# Editing a minibinder against a Streptomyces TetR family regulator

Target, a TetR family transcriptional regulator from Streptomyces: MSPGAWYDHNPYGTRQVIGTVRALMRTDGLEVSLTAIARGCGTSRNFLYANWRSASALRLLALRAELAHAFGTADRTHPSDGTVRGITGHLVQVARVVRRHPTTASVARSSPAALSRAHTAVDGPLVRAAIDLISDLLHPLAPHGGLWSDPALHSRAWKILWIARPAALCPEAVGDQDREEALDRALTGLLGDLLAPWDSARQPPARDSQAPPR

Starting design, a 66-residue minibinder: MDELVEKLKELIEEAKEDAKGSEDPWPFYKPLEAVVGLLIFLKLSGKINPEQFEEVMDFIEKTFFR

The target site was mostly helical, with a hydrophobic surface (W158, W162, I163, L190) bordered by charged residues (R156, K159, R165, D193). The binder met it with helices 2 and 3 and the loop leading into helix 2. All structures and binding outcomes here came from computer prediction, and none was measured.

## Helices 2 and 3 and the loop rim

Trial 1 was Y29->T + E61->R. Y29, in binder helix 2, had rested on target H119, while E61, in helix 3, hydrogen-bonded to target S155 and lay against W158. The variant was predicted to bind far less favorably than the running best, the starting design, and had no reliable pose. An arginine near target K159 may have been repelled, though either edit could have been responsible.

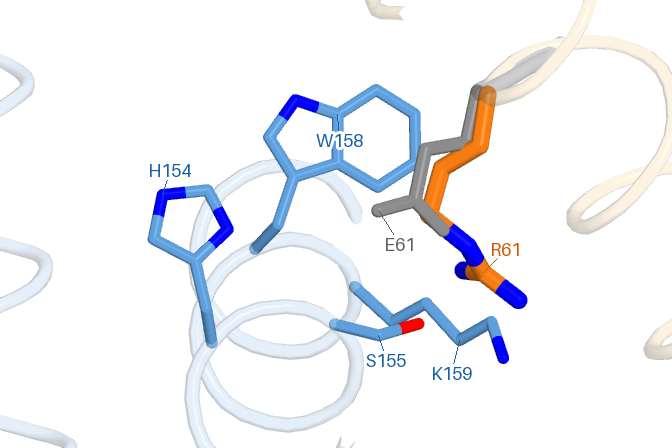
E61->R overlaid on the earlier pose near target S155, W158 and K159, with the old side chain gray, the new one orange and target residues blue. Each close-up shows one of several predicted models, with close polar atoms joined by dashes; a bond that most other predictions lack is treated as absent in the text.

Trial 2 was F53->M alone, in helix 3, where the ring had touched target I163. The change seemed to hurt predicted binding badly, leaving no trustworthy complex. Methionine is hydrophobic too, so the ring's flat, rigid bulk probably mattered.

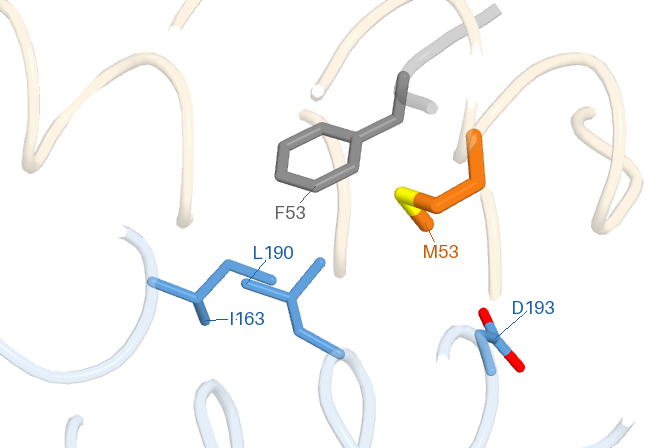
F53->M near target I163, L190 and D193.

Trial 3 combined F28->T + E54->D + D58->S + E61->R. F28 had no lasting target contact. E54 formed salt bridges with target R156 and K159, D58 with K159, and E61 bonded to S155. These edits yielded a much looser predicted binder with no dependable placement. Shortening, removing and reversing acidic side chains all at once plausibly spoiled the match to the target's basic patch.

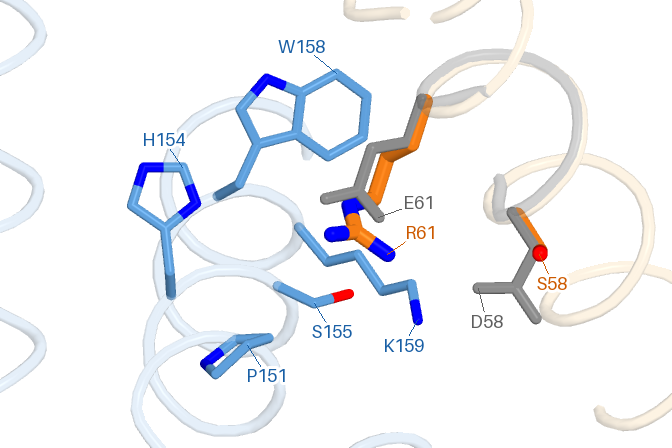
E61->R and D58->S on the earlier pose, near target S155, W158 and K159.

Trial 4 was W26->E, at a binder loop residue that only grazed target H119. The modelled variant bound far less favorably, and its position was uncertain. So slight a contact does not explain a loss that large.

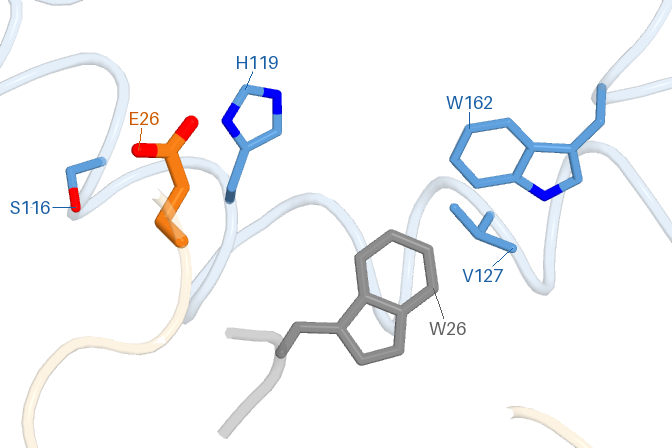
W26->E on the earlier pose, near target S116, H119 and W162.

Trial 5 paired P25->I + E61->R. The loop proline had sat against target T120, and E61 against S155 and W158. The pair appeared to do major harm in the prediction, with no convincing pose. Losing proline may have loosened the loop, but the charge reversal was just as plausible a cause.

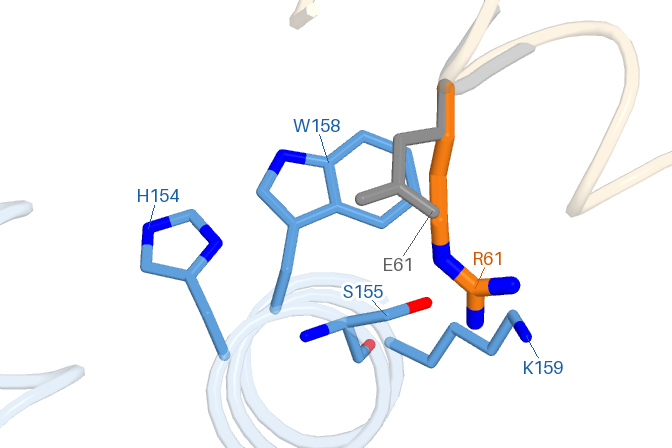
E61->R placed on the earlier pose, beside target H154, S155 and W158.

Trial 6 was P25->A + F53->M + E54->Q + E61->K. The old residues had touched target T120, I163, the R156/K159 pair and the S155/W158 pair, respectively. The result was a far weaker predicted binder that could not be placed reliably. F53->M had done that alone, so little could be learned about the other edits.

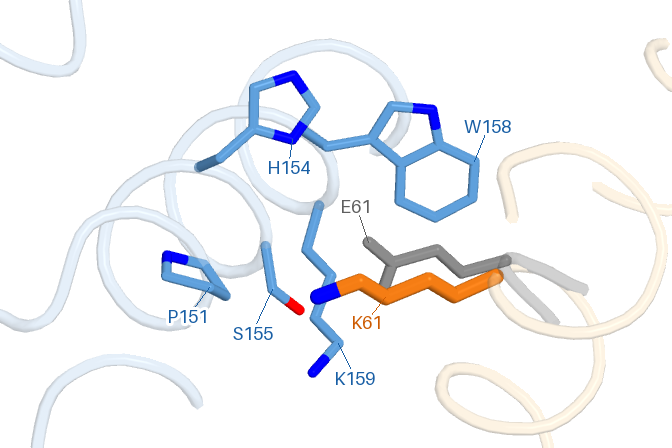
E61->K on the earlier pose, near target S155, W158 and K159.

Trial 7 was P25->N + D58->W + I60->V + F65->G. P25 had met target T120 and D58 had paired with K159, while I60 and F65, in helix 3, lay against target W158. Computed binding was much less favorable, with no settled arrangement. Less hydrophobic cover for W158 and the loss of an acid were both possible causes.

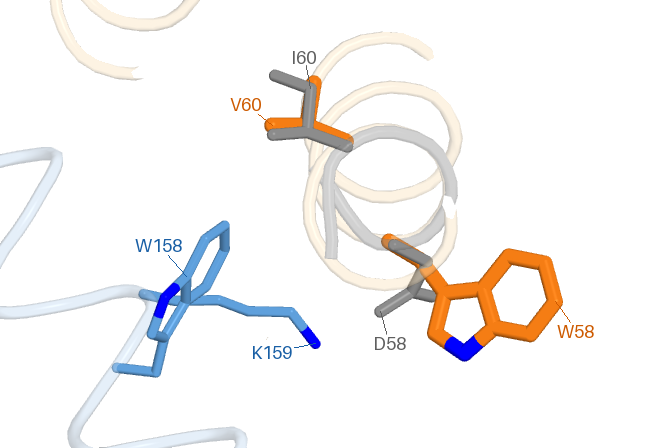
D58->W and I60->V on the earlier pose, beside target W158 and K159.

Trial 8 was Y29->K + K43->R + E54->D + V56->L. Y29 had touched target H119, and K43, in helix 2, lay on L190 and paired with D193. E54 bridged target R156 and K159, while V56 made no consistent contact. The set seemed to hurt greatly, and the predicted pose was unreliable. Aspartate may have been too short to span both basic residues, though that edit was not isolated.

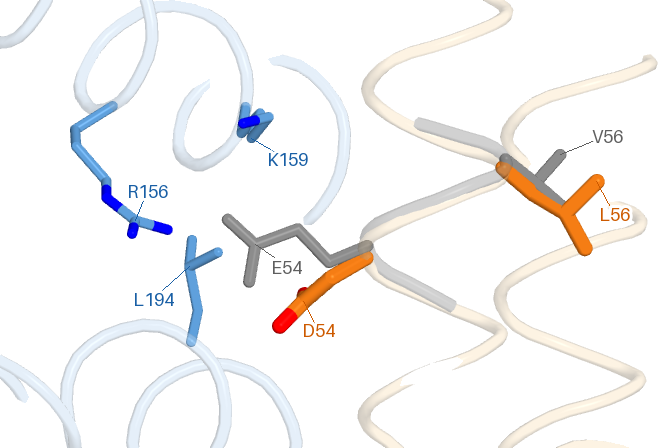
E54->D and V56->L on the earlier pose, near target R156, K159 and L194.

Trial 9 was E33->L + E61->D. E33, in helix 2, had leaned on target W162 and formed a salt bridge with R165, and E61 had bonded to S155. This gave a much looser computed binder without a credible pose. Leucine cannot pair with arginine, and aspartate has less reach than glutamate, so both polar links may have suffered.

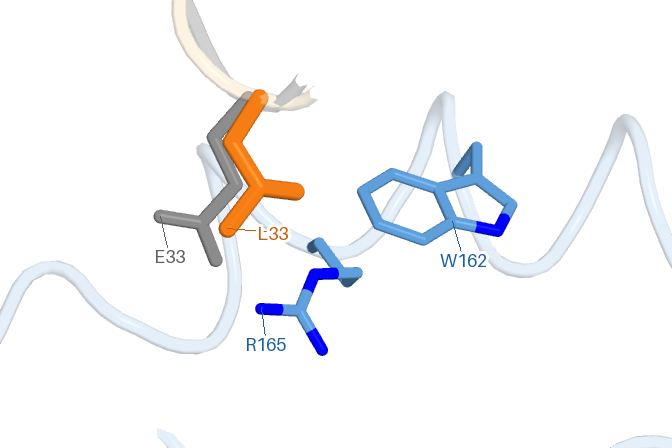
E33->L on the earlier pose, next to target W162 and R165.

## Around target W162 and the neighboring loop

Trial 10 was Y29->L alone, replacing the tyrosine that lay against target H119. The variant was predicted to bind more favorably and became the running best. L29 settled against target V122 and W162, suggesting that a compact hydrophobic side chain suited this spot better than a large phenol.

The interface shifted as well. Binder W26, E54 and F65 picked up target A121, L194 and D123, respectively, while binder P25, E33 and M57 lost touch with T120, W162 and W158.

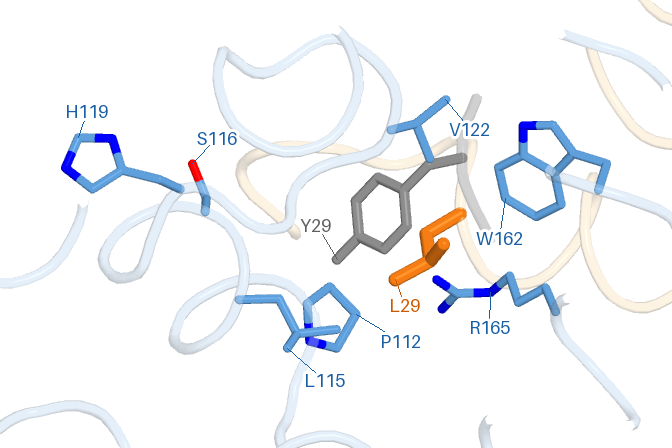
Y29->L among target H119, V122, W162 and R165.

Trial 11, built on that design, was D24->Y + L29->M + F53->M + D58->W. Loop residue D24 had no persistent contact. L29 touched target V122 and W162, F53 touched I163 and L190, and D58 paired with K159. The combination seemed to damage predicted binding severely, and no clear pose emerged. Losing the F53 ring was again a suspect, though not the only one.

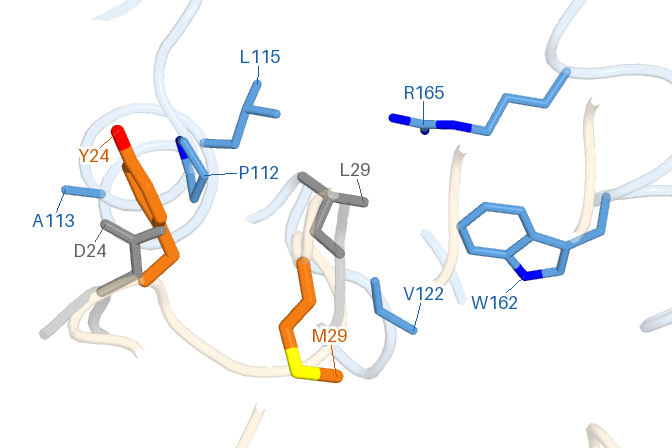
L29->M and D24->Y on the earlier pose, near target L115, V122 and W162.

Trial 12 was L29->V + L32->N + E54->K + I60->L. Both helix 2 leucines had rested on target V122 and W162. E54 bridged target R156 and K159 and touched L194, and I60 met W158. The edits yielded a far looser predicted binder of uncertain placement. A polar amide against tryptophan and a lysine facing positive charges were both likely liabilities.

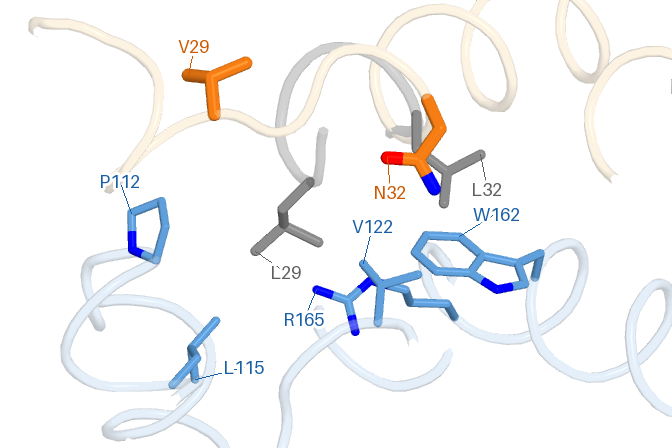
L29->V and L32->N on the earlier pose, near target V122 and W162.

Trial 13 tested E33->L by itself, where glutamate still paired with target R165. Modelled binding was far less favorable, with no reliable pose. This isolated edit suggested that the salt bridge mattered and that extra hydrophobicity near target W162 could not replace it.

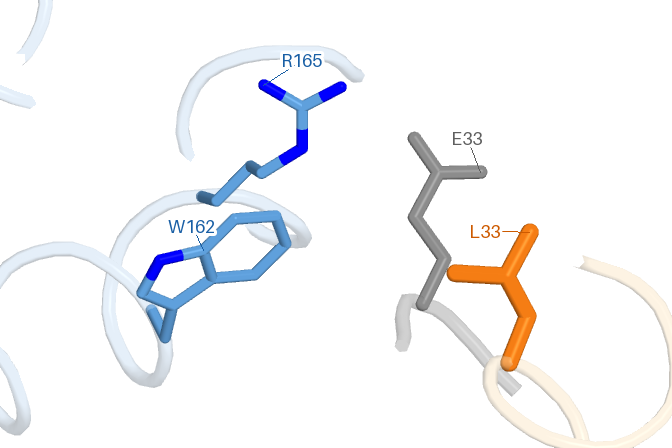
E33->L overlaid on the earlier pose, by target W162 and R165.

Trial 14 was M1->D + W26->E. The binder's N-terminal methionine had no regular target contact, and W26 now rested on target A121. The change seemed to help predicted binding, and both edits entered the running best. E26 still touched A121 and D1 stayed off the interface, so the contacts did not explain the gain. W26->E had fared badly in trial 4, so its effect may have depended on L29 or D1.

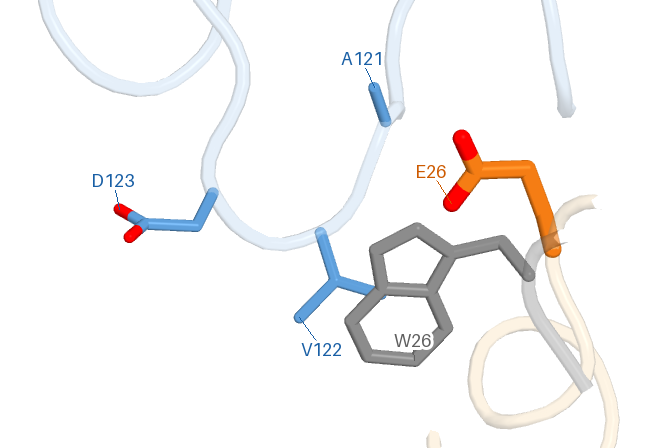
W26->E beside target A121, V122 and D123.

## Helix 3 and target K159

Trial 15 was D58->S alone, at the aspartate paired with target K159. It yielded a much looser predicted binder than the running best. Serine still hydrogen-bonded to K159, but in this setting a neutral hydroxyl was apparently a poor substitute for a charge.

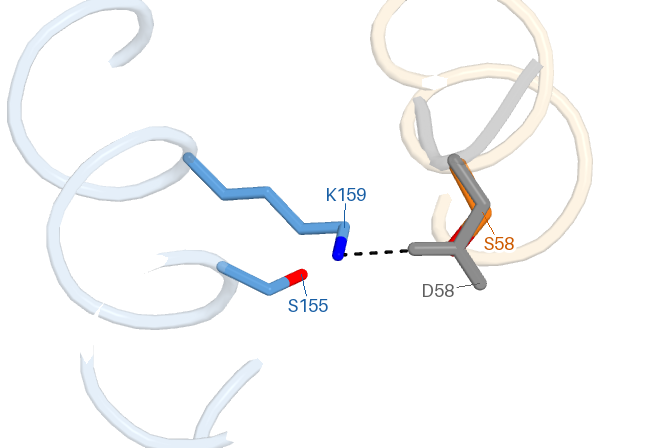
D58->S near target S155 and K159.

Trial 16 was K43->R + P50->A + M57->L + D58->S. K43 had contacted target L190 and D193, and P50, in helix 3, touched D193. M57 lay against target W158 and K159, and D58 paired with K159. In simulations of the complex, the variant's predicted binding was more favorable than that of the running best, and all four edits were carried forward.

R43 kept the salt bridge and the L190 contact, A50 stayed on D193, and S58 hydrogen-bonded to K159. L57 now met target K159, I163 and L194. Binder I40 gained target I163, F53 moved from I163 toward D193 and L194, and E54 left L194. Better hydrophobic packing may have offset the lost charge at 58, although no single edit could be credited.

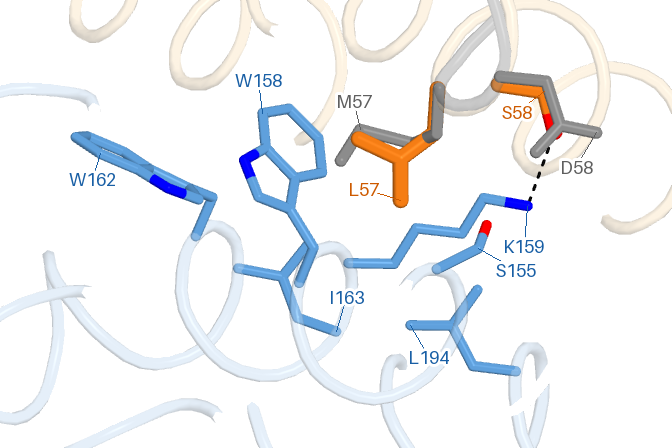
M57->L and D58->S among target W158, K159, I163 and L194.

## The edges of the interface

Trial 17 was L29->R + F65->Y. L29 had been touching target T120 and W162, and F65 target H154. The pair seemed to make little difference to predicted binding and was not kept. R29 retained T120 but left W162 and sat near the like charge of target R165, which binder E33 no longer packed against. Y65 added a hydrogen bond to target H154 and contact with W158. A loss and a gain may have cancelled, but neither edit was tried alone.

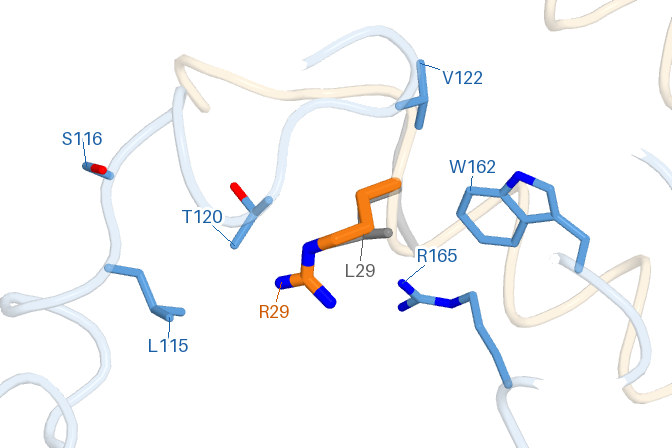
L29->R near target T120, W162 and R165.

Trial 18 was L44->Y, in helix 2, where leucine had rested on target A186 and L190. It yielded a looser predicted binder and was dropped. Tyrosine kept only A186, suggesting that its ring fitted this small hydrophobic patch less well.

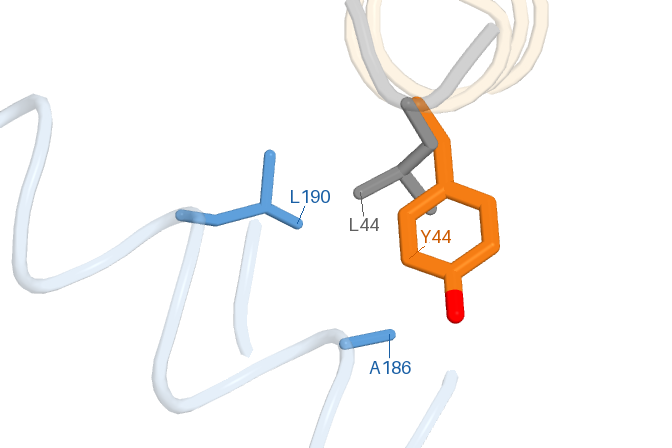
L44->Y beside target A186 and L190.

## What this target wants

The best design overall came from trial 16. It had a confidently modelled interface and far better predicted binding than the start, carrying M1->D + W26->E + Y29->L + K43->R + P50->A + M57->L + D58->S.

Final sequence: DDELVEKLKELIEEAKEDAKGSEDPEPFLKPLEAVVGLLIFLRLSGKINAEQFEEVLSFIEKTFFR

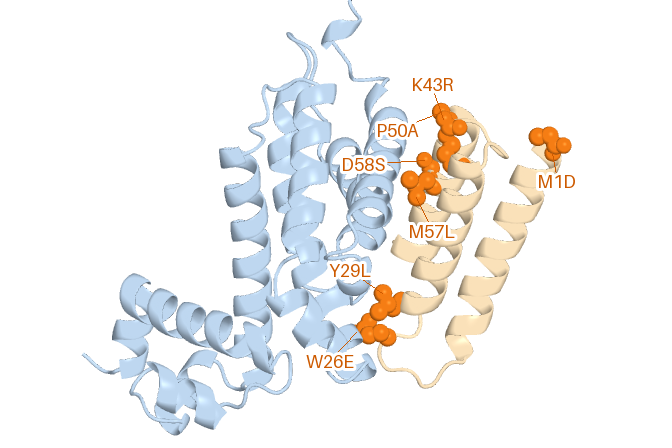
The final complex, with the target pale blue, the binder pale orange and side chains that differ from the start as orange spheres.

The predictions favored a hydrophobic center, with binder L29, L32 and V36 against target W162, and I40, L44, F53 and L57 covering the surface formed by target I163, L190 and L194. Single edits supported leucine over tyrosine at 29 and 44, and phenylalanine over methionine at 53.

Around that center, they favored complementary polar groups: binder E33 opposite target R165, E54 opposite R156 and K159, a basic residue at 43 opposite D193, and E61 bonding to S155. The evidence for 43, 54 and 61 came only from contacts and combined edits.

The predictions argued against replacing E33 with leucine and, less directly, against positive charge at 54 or 61. Glutamate at 26 and serine at 58 were favored only alongside other edits, so neither should be transplanted alone.